# A nanobody against ammonia monooxygenase

The target was an ammonia monooxygenase from Chromatiaceae, possibly just one domain of it.

Target sequence: MGSSVIATCSACGYQSEPLMIGGGMADFHALCAFPAYCAKGNHLLTINLFDDPCRCRTHRAVALPYNDPALVGEAGRNIVVSWNFDNRTAILTDGRYFCPACHQNTLSFADYGLMWD

Starting nanobody (VHH, 124 residues): QVQLQESGGGLVQAGGSLKLSCTASGLTSSLFSMGWFRQIARKKREFVASIILITDITNYLDSVKGRFIISRDDAKNTLYLQMNSLKPEDTAVYYCAASARIGIFKDEKDYDYWGQGTQVTVSS

Numbering runs sequentially along each chain rather than following an antibody scheme. All structures, and all verdicts on whether binding rose, fell or held, came from computation rather than measurement.

The site on the target combined helical P69, A70 and L71, strand residue Y37, and loop residues A39, L64, V72, G73, F98, C102, H103, Q104 and N105.

Initially, the binder's CDR1 rested F32 against target A70. In CDR2, I52 met target F98 and H103, I54 and T55 met target A39, and I57 met target H103. In CDR3, I102 lay against target A70 and F98, I104 against target H103, and F105 against target N105. Binder I102 and I104 also made backbone-to-backbone hydrogen bonds with target A70 and H103, respectively.

Each round mutated the best binder so far, the parent sequence, and was compared with it.

## The flanks of the interface

In round 1, with F32L, T55H and I57F applied, predicted binding was reduced. The variant could not be placed reliably on the target. Larger rings at binder positions 55 and 57 may have crowded target A39 and H103, or the smaller leucine may have covered target A70 less well; the effects could not be separated.

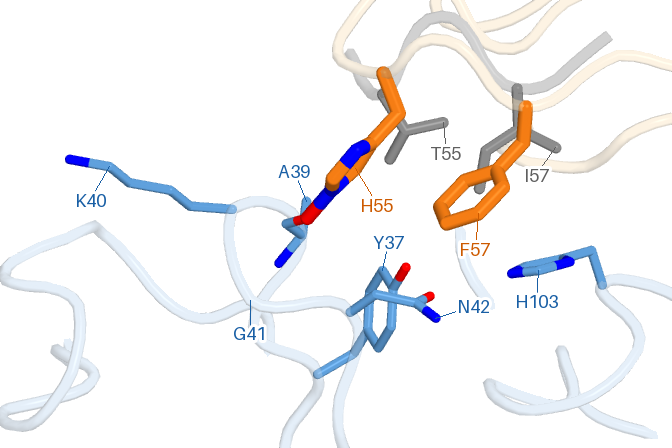
T55H and I57F near target A39 and H103, with old side chains in gray, new ones in orange and target residues in blue. The close-ups each come from a single predicted structure, whose polar contacts are dashed; only those that persist from model to model count as bonds in the text.

In round 2, the F105L variant, modelled with the target, seemed no different as a binder. Leucine only grazed target N105, where phenylalanine had sat snugly. Binder F32 gained contact with target L64, while binder I52 slipped off target F98. The ring appeared dispensable, but the parent sequence stayed.

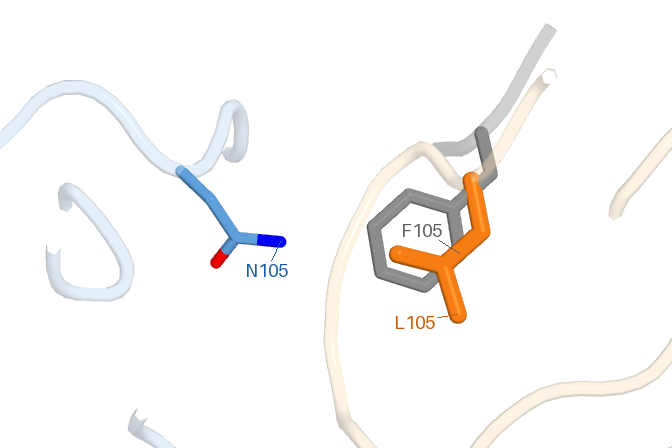
F105L beside target N105.

## The CDR3 tip and its neighbours

When introduced in round 3, T55I, I102K and I104Q greatly impaired predicted binding, leaving no trustworthy binding mode. Both CDR3 isoleucines had combined nonpolar contact with backbone hydrogen bonding. A charge beside target A70 and F98 could have been costly, although no single mutation could be blamed.

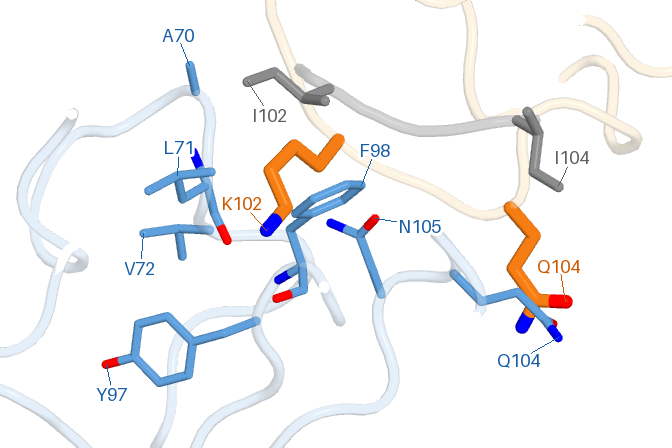
I102K and I104Q, overlaid on the parent's pose, near target A70, F98 and N105.

In round 4, the predicted grip of the R101S, G103A and I104V variant loosened sharply, and its position became uncertain. Binder R101 had skimmed target P69, A70, V72 and G73, while binder G103 had skimmed target F98, H103 and N105. Light contacts like these can still belong to residues that shape a loop. Valine also offered less surface for target H103.

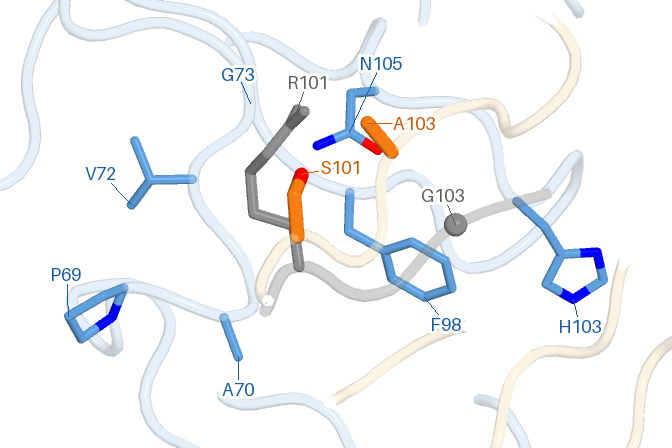
R101S and G103A, overlaid on the parent's pose, near target P69, A70, F98 and H103.

In round 5, with I104K alone applied, predicted binding was greatly reduced. No dependable complex emerged to show whether the isoleucine's contact and backbone bond with target H103 could survive. In this parent sequence, a flexible, charged side chain was apparently a poor substitute.

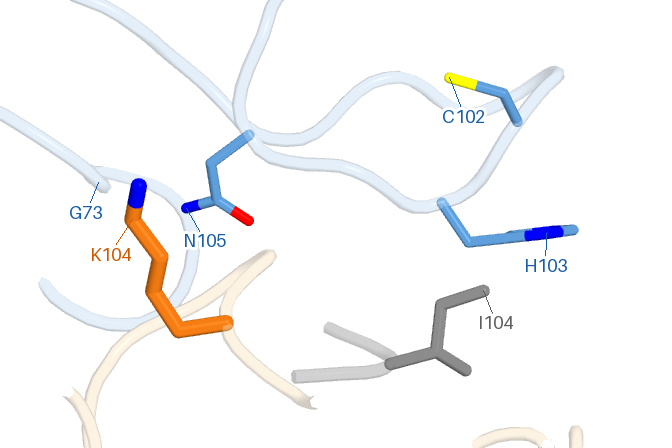
I104K, overlaid on the parent's pose, near target C102, H103 and N105.

In round 6, the modelled G103Y variant seemed a far weaker binder and had no well-defined placement. Glycine had sat between the two residues that bonded to the target's backbone, close to target F98, H103 and N105. A tyrosine ring there may have held the partners apart.

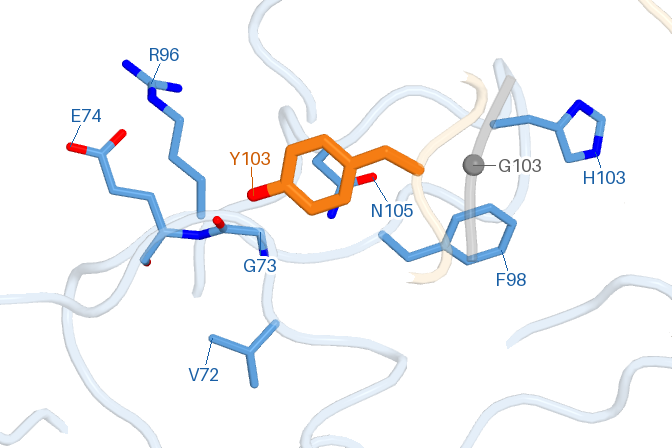
G103Y, overlaid on the parent's pose, near target F98, H103 and N105.

When introduced in round 7, the neighbouring CDR2 mutation T55I had essentially no effect on predicted binding. Isoleucine lay against target A39 just as threonine had. Both branch at the beta carbon, suggesting that shape mattered more than the hydroxyl. The mutation was not kept.

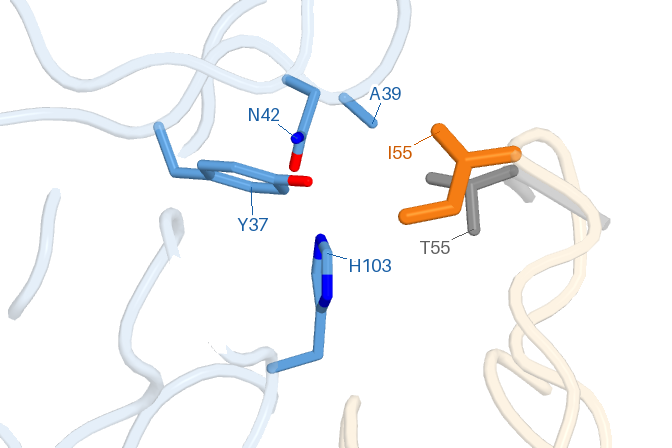
T55I near target Y37 and A39.

In round 8, the expected grip of the R101H, G103Y and F105Y variant loosened greatly. No reliable model showed how the new rings met the surface from target P69 to G73, or target N105. G103Y had been heavily penalized alone, so this said little about its companions.

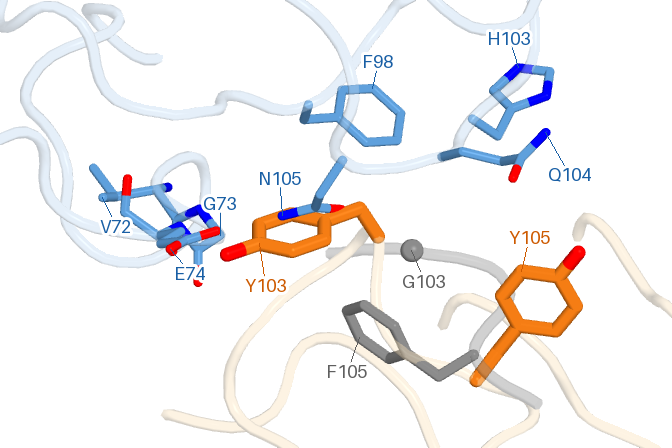
G103Y and F105Y, overlaid on the parent's pose, near target F98, H103 and N105.

In round 9, with G103T applied, computed binding was again greatly reduced, without a credible docking arrangement. Even a modest side chain fared badly beside target F98 and H103. Space may have been very tight, or the loop may have needed backbone angles that glycine adopts most easily.

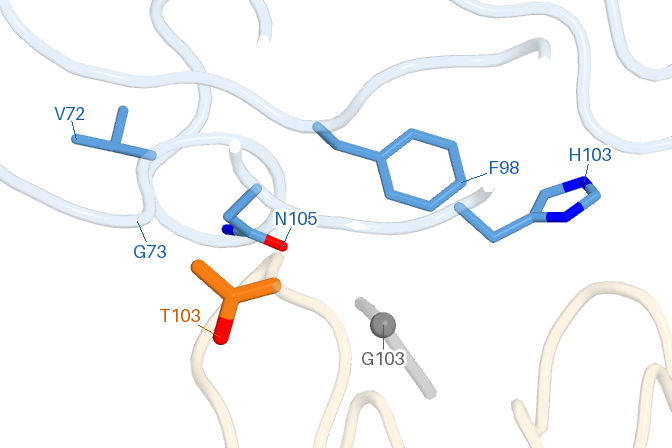
G103T, overlaid on the parent's pose, near target F98, H103 and N105.

## CDR1 and the base of CDR3

In round 10, the modelled F32Q, A100G and F105S variant seemed a weaker binder, and its orientation was unresolved. Polar groups replaced the binder's rings at target A70 and N105, and glycine removed a methyl group lying near target A70. Lost nonpolar surface or a floppier CDR3 could each have contributed.

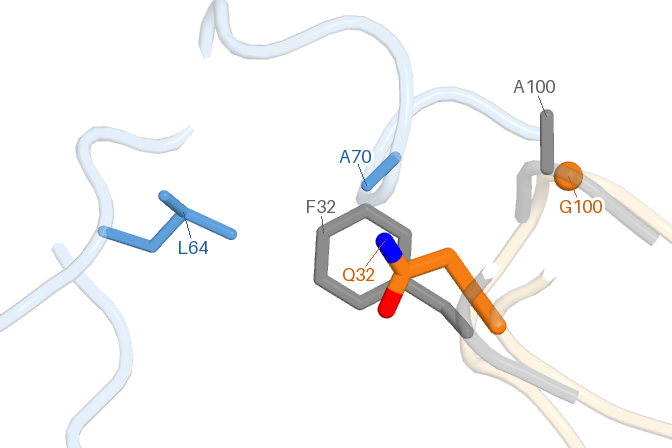
F32Q and A100G near target L64 and A70.

When introduced in round 11, A100P improved predicted binding and became part of the parent sequence. Proline, like alanine, only brushed target A70. The changes lay elsewhere: binder L31 settled against target L64 and A70, binder F32 left target A70, and binder I52 drew back from target F98. Because proline restricts the backbone, it may have steadied CDR3 in a useful shape.

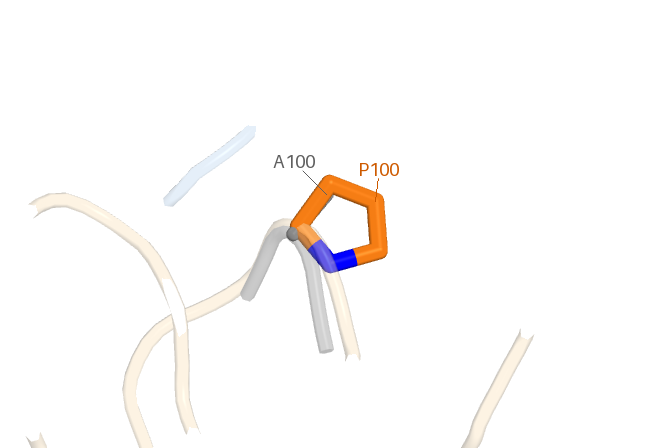
A100P, with no target residue close enough to be drawn.

In round 12, the predicted grip of the P100W variant loosened sharply, with no convincing fit to the target. Tryptophan removed the backbone restraint and added great bulk near target A70, where both smaller residues had made only slight contact. Either could have disturbed the loop, and proline stayed.

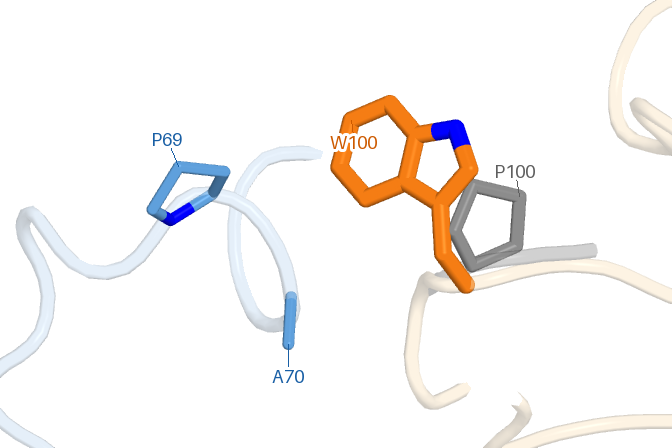
P100W near target P69 and A70.

## CDR2 and CDR3 around target F98 and H103

In round 13, with I52F applied, predicted binding was greatly reduced and the complex could not be modelled reliably. Isoleucine now made only glancing contact with target F98 and H103, but that did not necessarily mean there was room for a ring. Its shape may also have supported the binder's own loops.

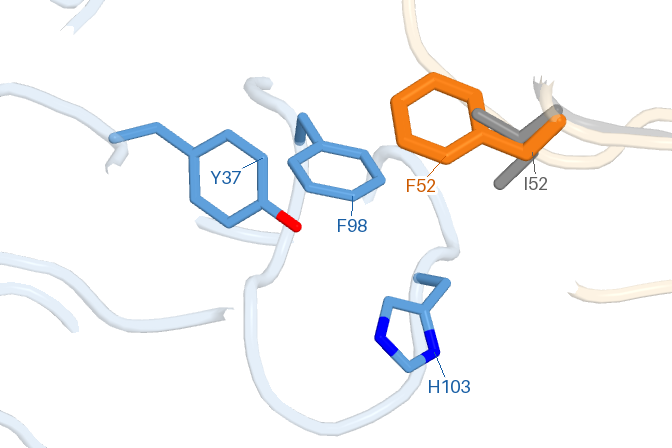
I52F, overlaid on the parent's pose, near target Y37, F98 and H103.

In round 14, the modelled I57V, I102L and F105L variant seemed a stronger binder, and all three mutations were carried forward. Binder V57 preserved the contact with target H103, while binder L105 only grazed target N105. In the parent sequence, I102 had by now nestled against target Y37, L71 and F98. Leucine kept those contacts and the backbone bond to target A70, and it added close contact with A70 and a hydrogen bond from its backbone to target N105.

Meanwhile, binder R101 lost the contact with target A70 and the hydrogen bond to the target G73 backbone that it had made in the parent sequence. Leucine's different branching plausibly suited this nonpolar patch, but I102L was never tested alone.

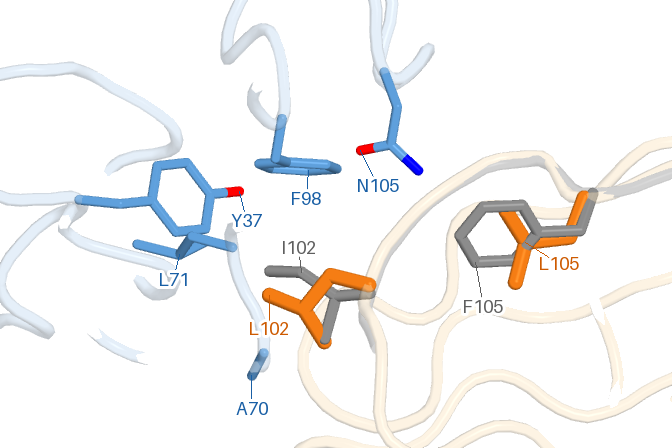
I102L and F105L near target Y37, A70, L71, F98 and N105.

When introduced in round 15, T55D greatly impaired predicted binding. Threonine had by then been just within reach of target Y37, whereas aspartate formed a hydrogen bond to target H103. Binder I52 also closed on target H103, but binder L102 lost target L71. The new bond apparently could not repay that loss, or the cost of stripping water from a carboxylate.

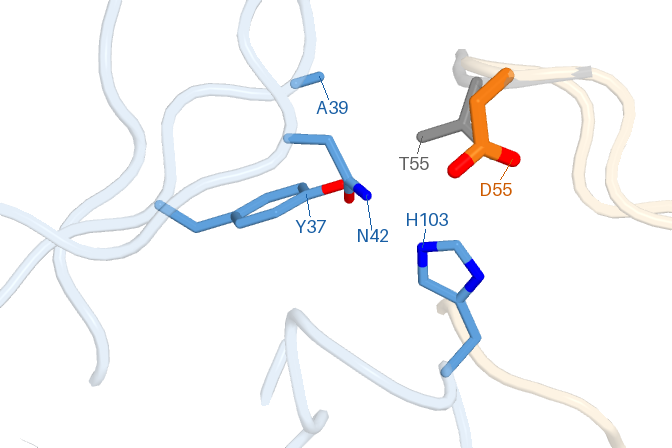
T55D near target Y37, A39 and H103.

In round 16, the computed grip of the I52P variant loosened greatly, leaving its placement in doubt. Proline removed a backbone NH and may have distorted CDR2. Together with I52F, this suggested that isoleucine served a structural role that its light contacts with target F98 and H103 did not reveal.

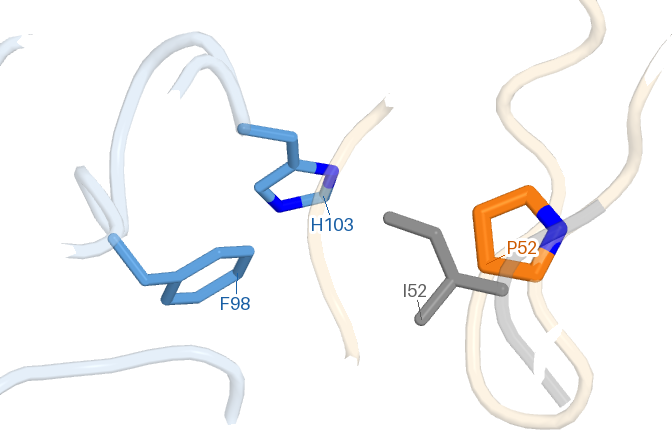
I52P near target F98 and H103.

In round 17, with R101M, L102A and G103S applied, predicted binding was greatly reduced, and no secure pose was found. Alanine could hardly span target Y37, A70, L71 and F98 as leucine had. The variant also replaced the binder's sensitive glycine and its arginine near target P69, so the cause remained unassigned.

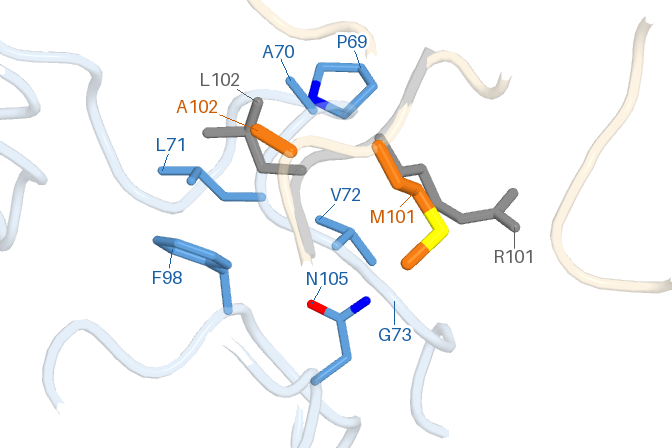
L102A and R101M, overlaid on the parent's pose, near target P69, A70, L71 and F98.

In round 18, the modelled I104K variant seemed a stronger binder, and the mutation was kept. Lysine preserved both the backbone hydrogen bond and the close contact with target H103, perhaps by laying its hydrocarbon stem along the ring. The contacts did not explain the gain. The same mutation had been heavily penalized in round 5, before A100P, I57V, I102L and F105L, so its effect apparently depended on the surrounding sequence.

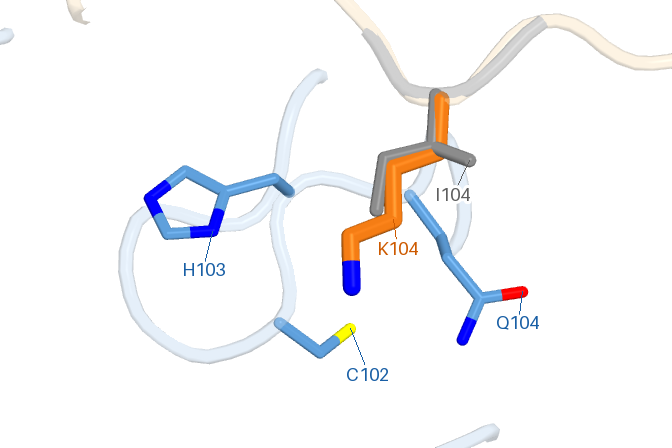
I104K near target C102, H103 and Q104.

## The assembled interface

The best design carried I57V, A100P, I102L, I104K and F105L. It was predicted to bind far better than the starting nanobody, with a confidently modelled interface.

Final sequence: QVQLQESGGGLVQAGGSLKLSCTASGLTSSLFSMGWFRQIARKKREFVASIILITDVTNYLDSVKGRFIISRDDAKNTLYLQMNSLKPEDTAVYYCAASPRLGKLKDEKDYDYWGQGTQVTVSS

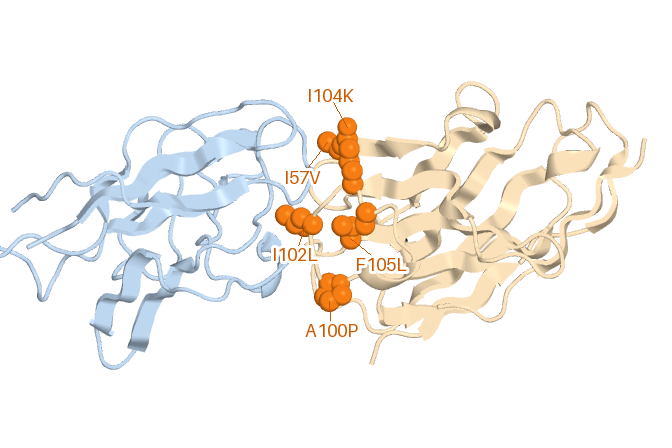
The whole final complex, with the target in pale blue, the binder in pale orange and side chains that differ from the start as orange spheres.

## What this target wants

The predictions favor an interface centred on CDR3. At binder position 102, they favor a branched hydrophobic residue, leucine in the best design, covering target Y37, A70, L71 and F98 while its backbone bonds to target A70 and N105. Binder position 104 supplies a backbone bond and a side chain lying along target H103; lysine was preferred there only in the later sequence. Glycine is favored between them, and proline at binder position 100.

Around this core, the models favor aliphatic side chains: binder L31 against target L64 and A70, I52 against target F98, I54 against target A39, and V57 against target H103. Binder position 55 tolerated threonine or isoleucine, and position 105 phenylalanine or leucine.

The predictions argue against replacing binder G103, putting tryptophan at 100, phenylalanine or proline at 52, or aspartate at 55. Lysine and alanine at 102 also look unpromising, though both were tried only alongside other mutations.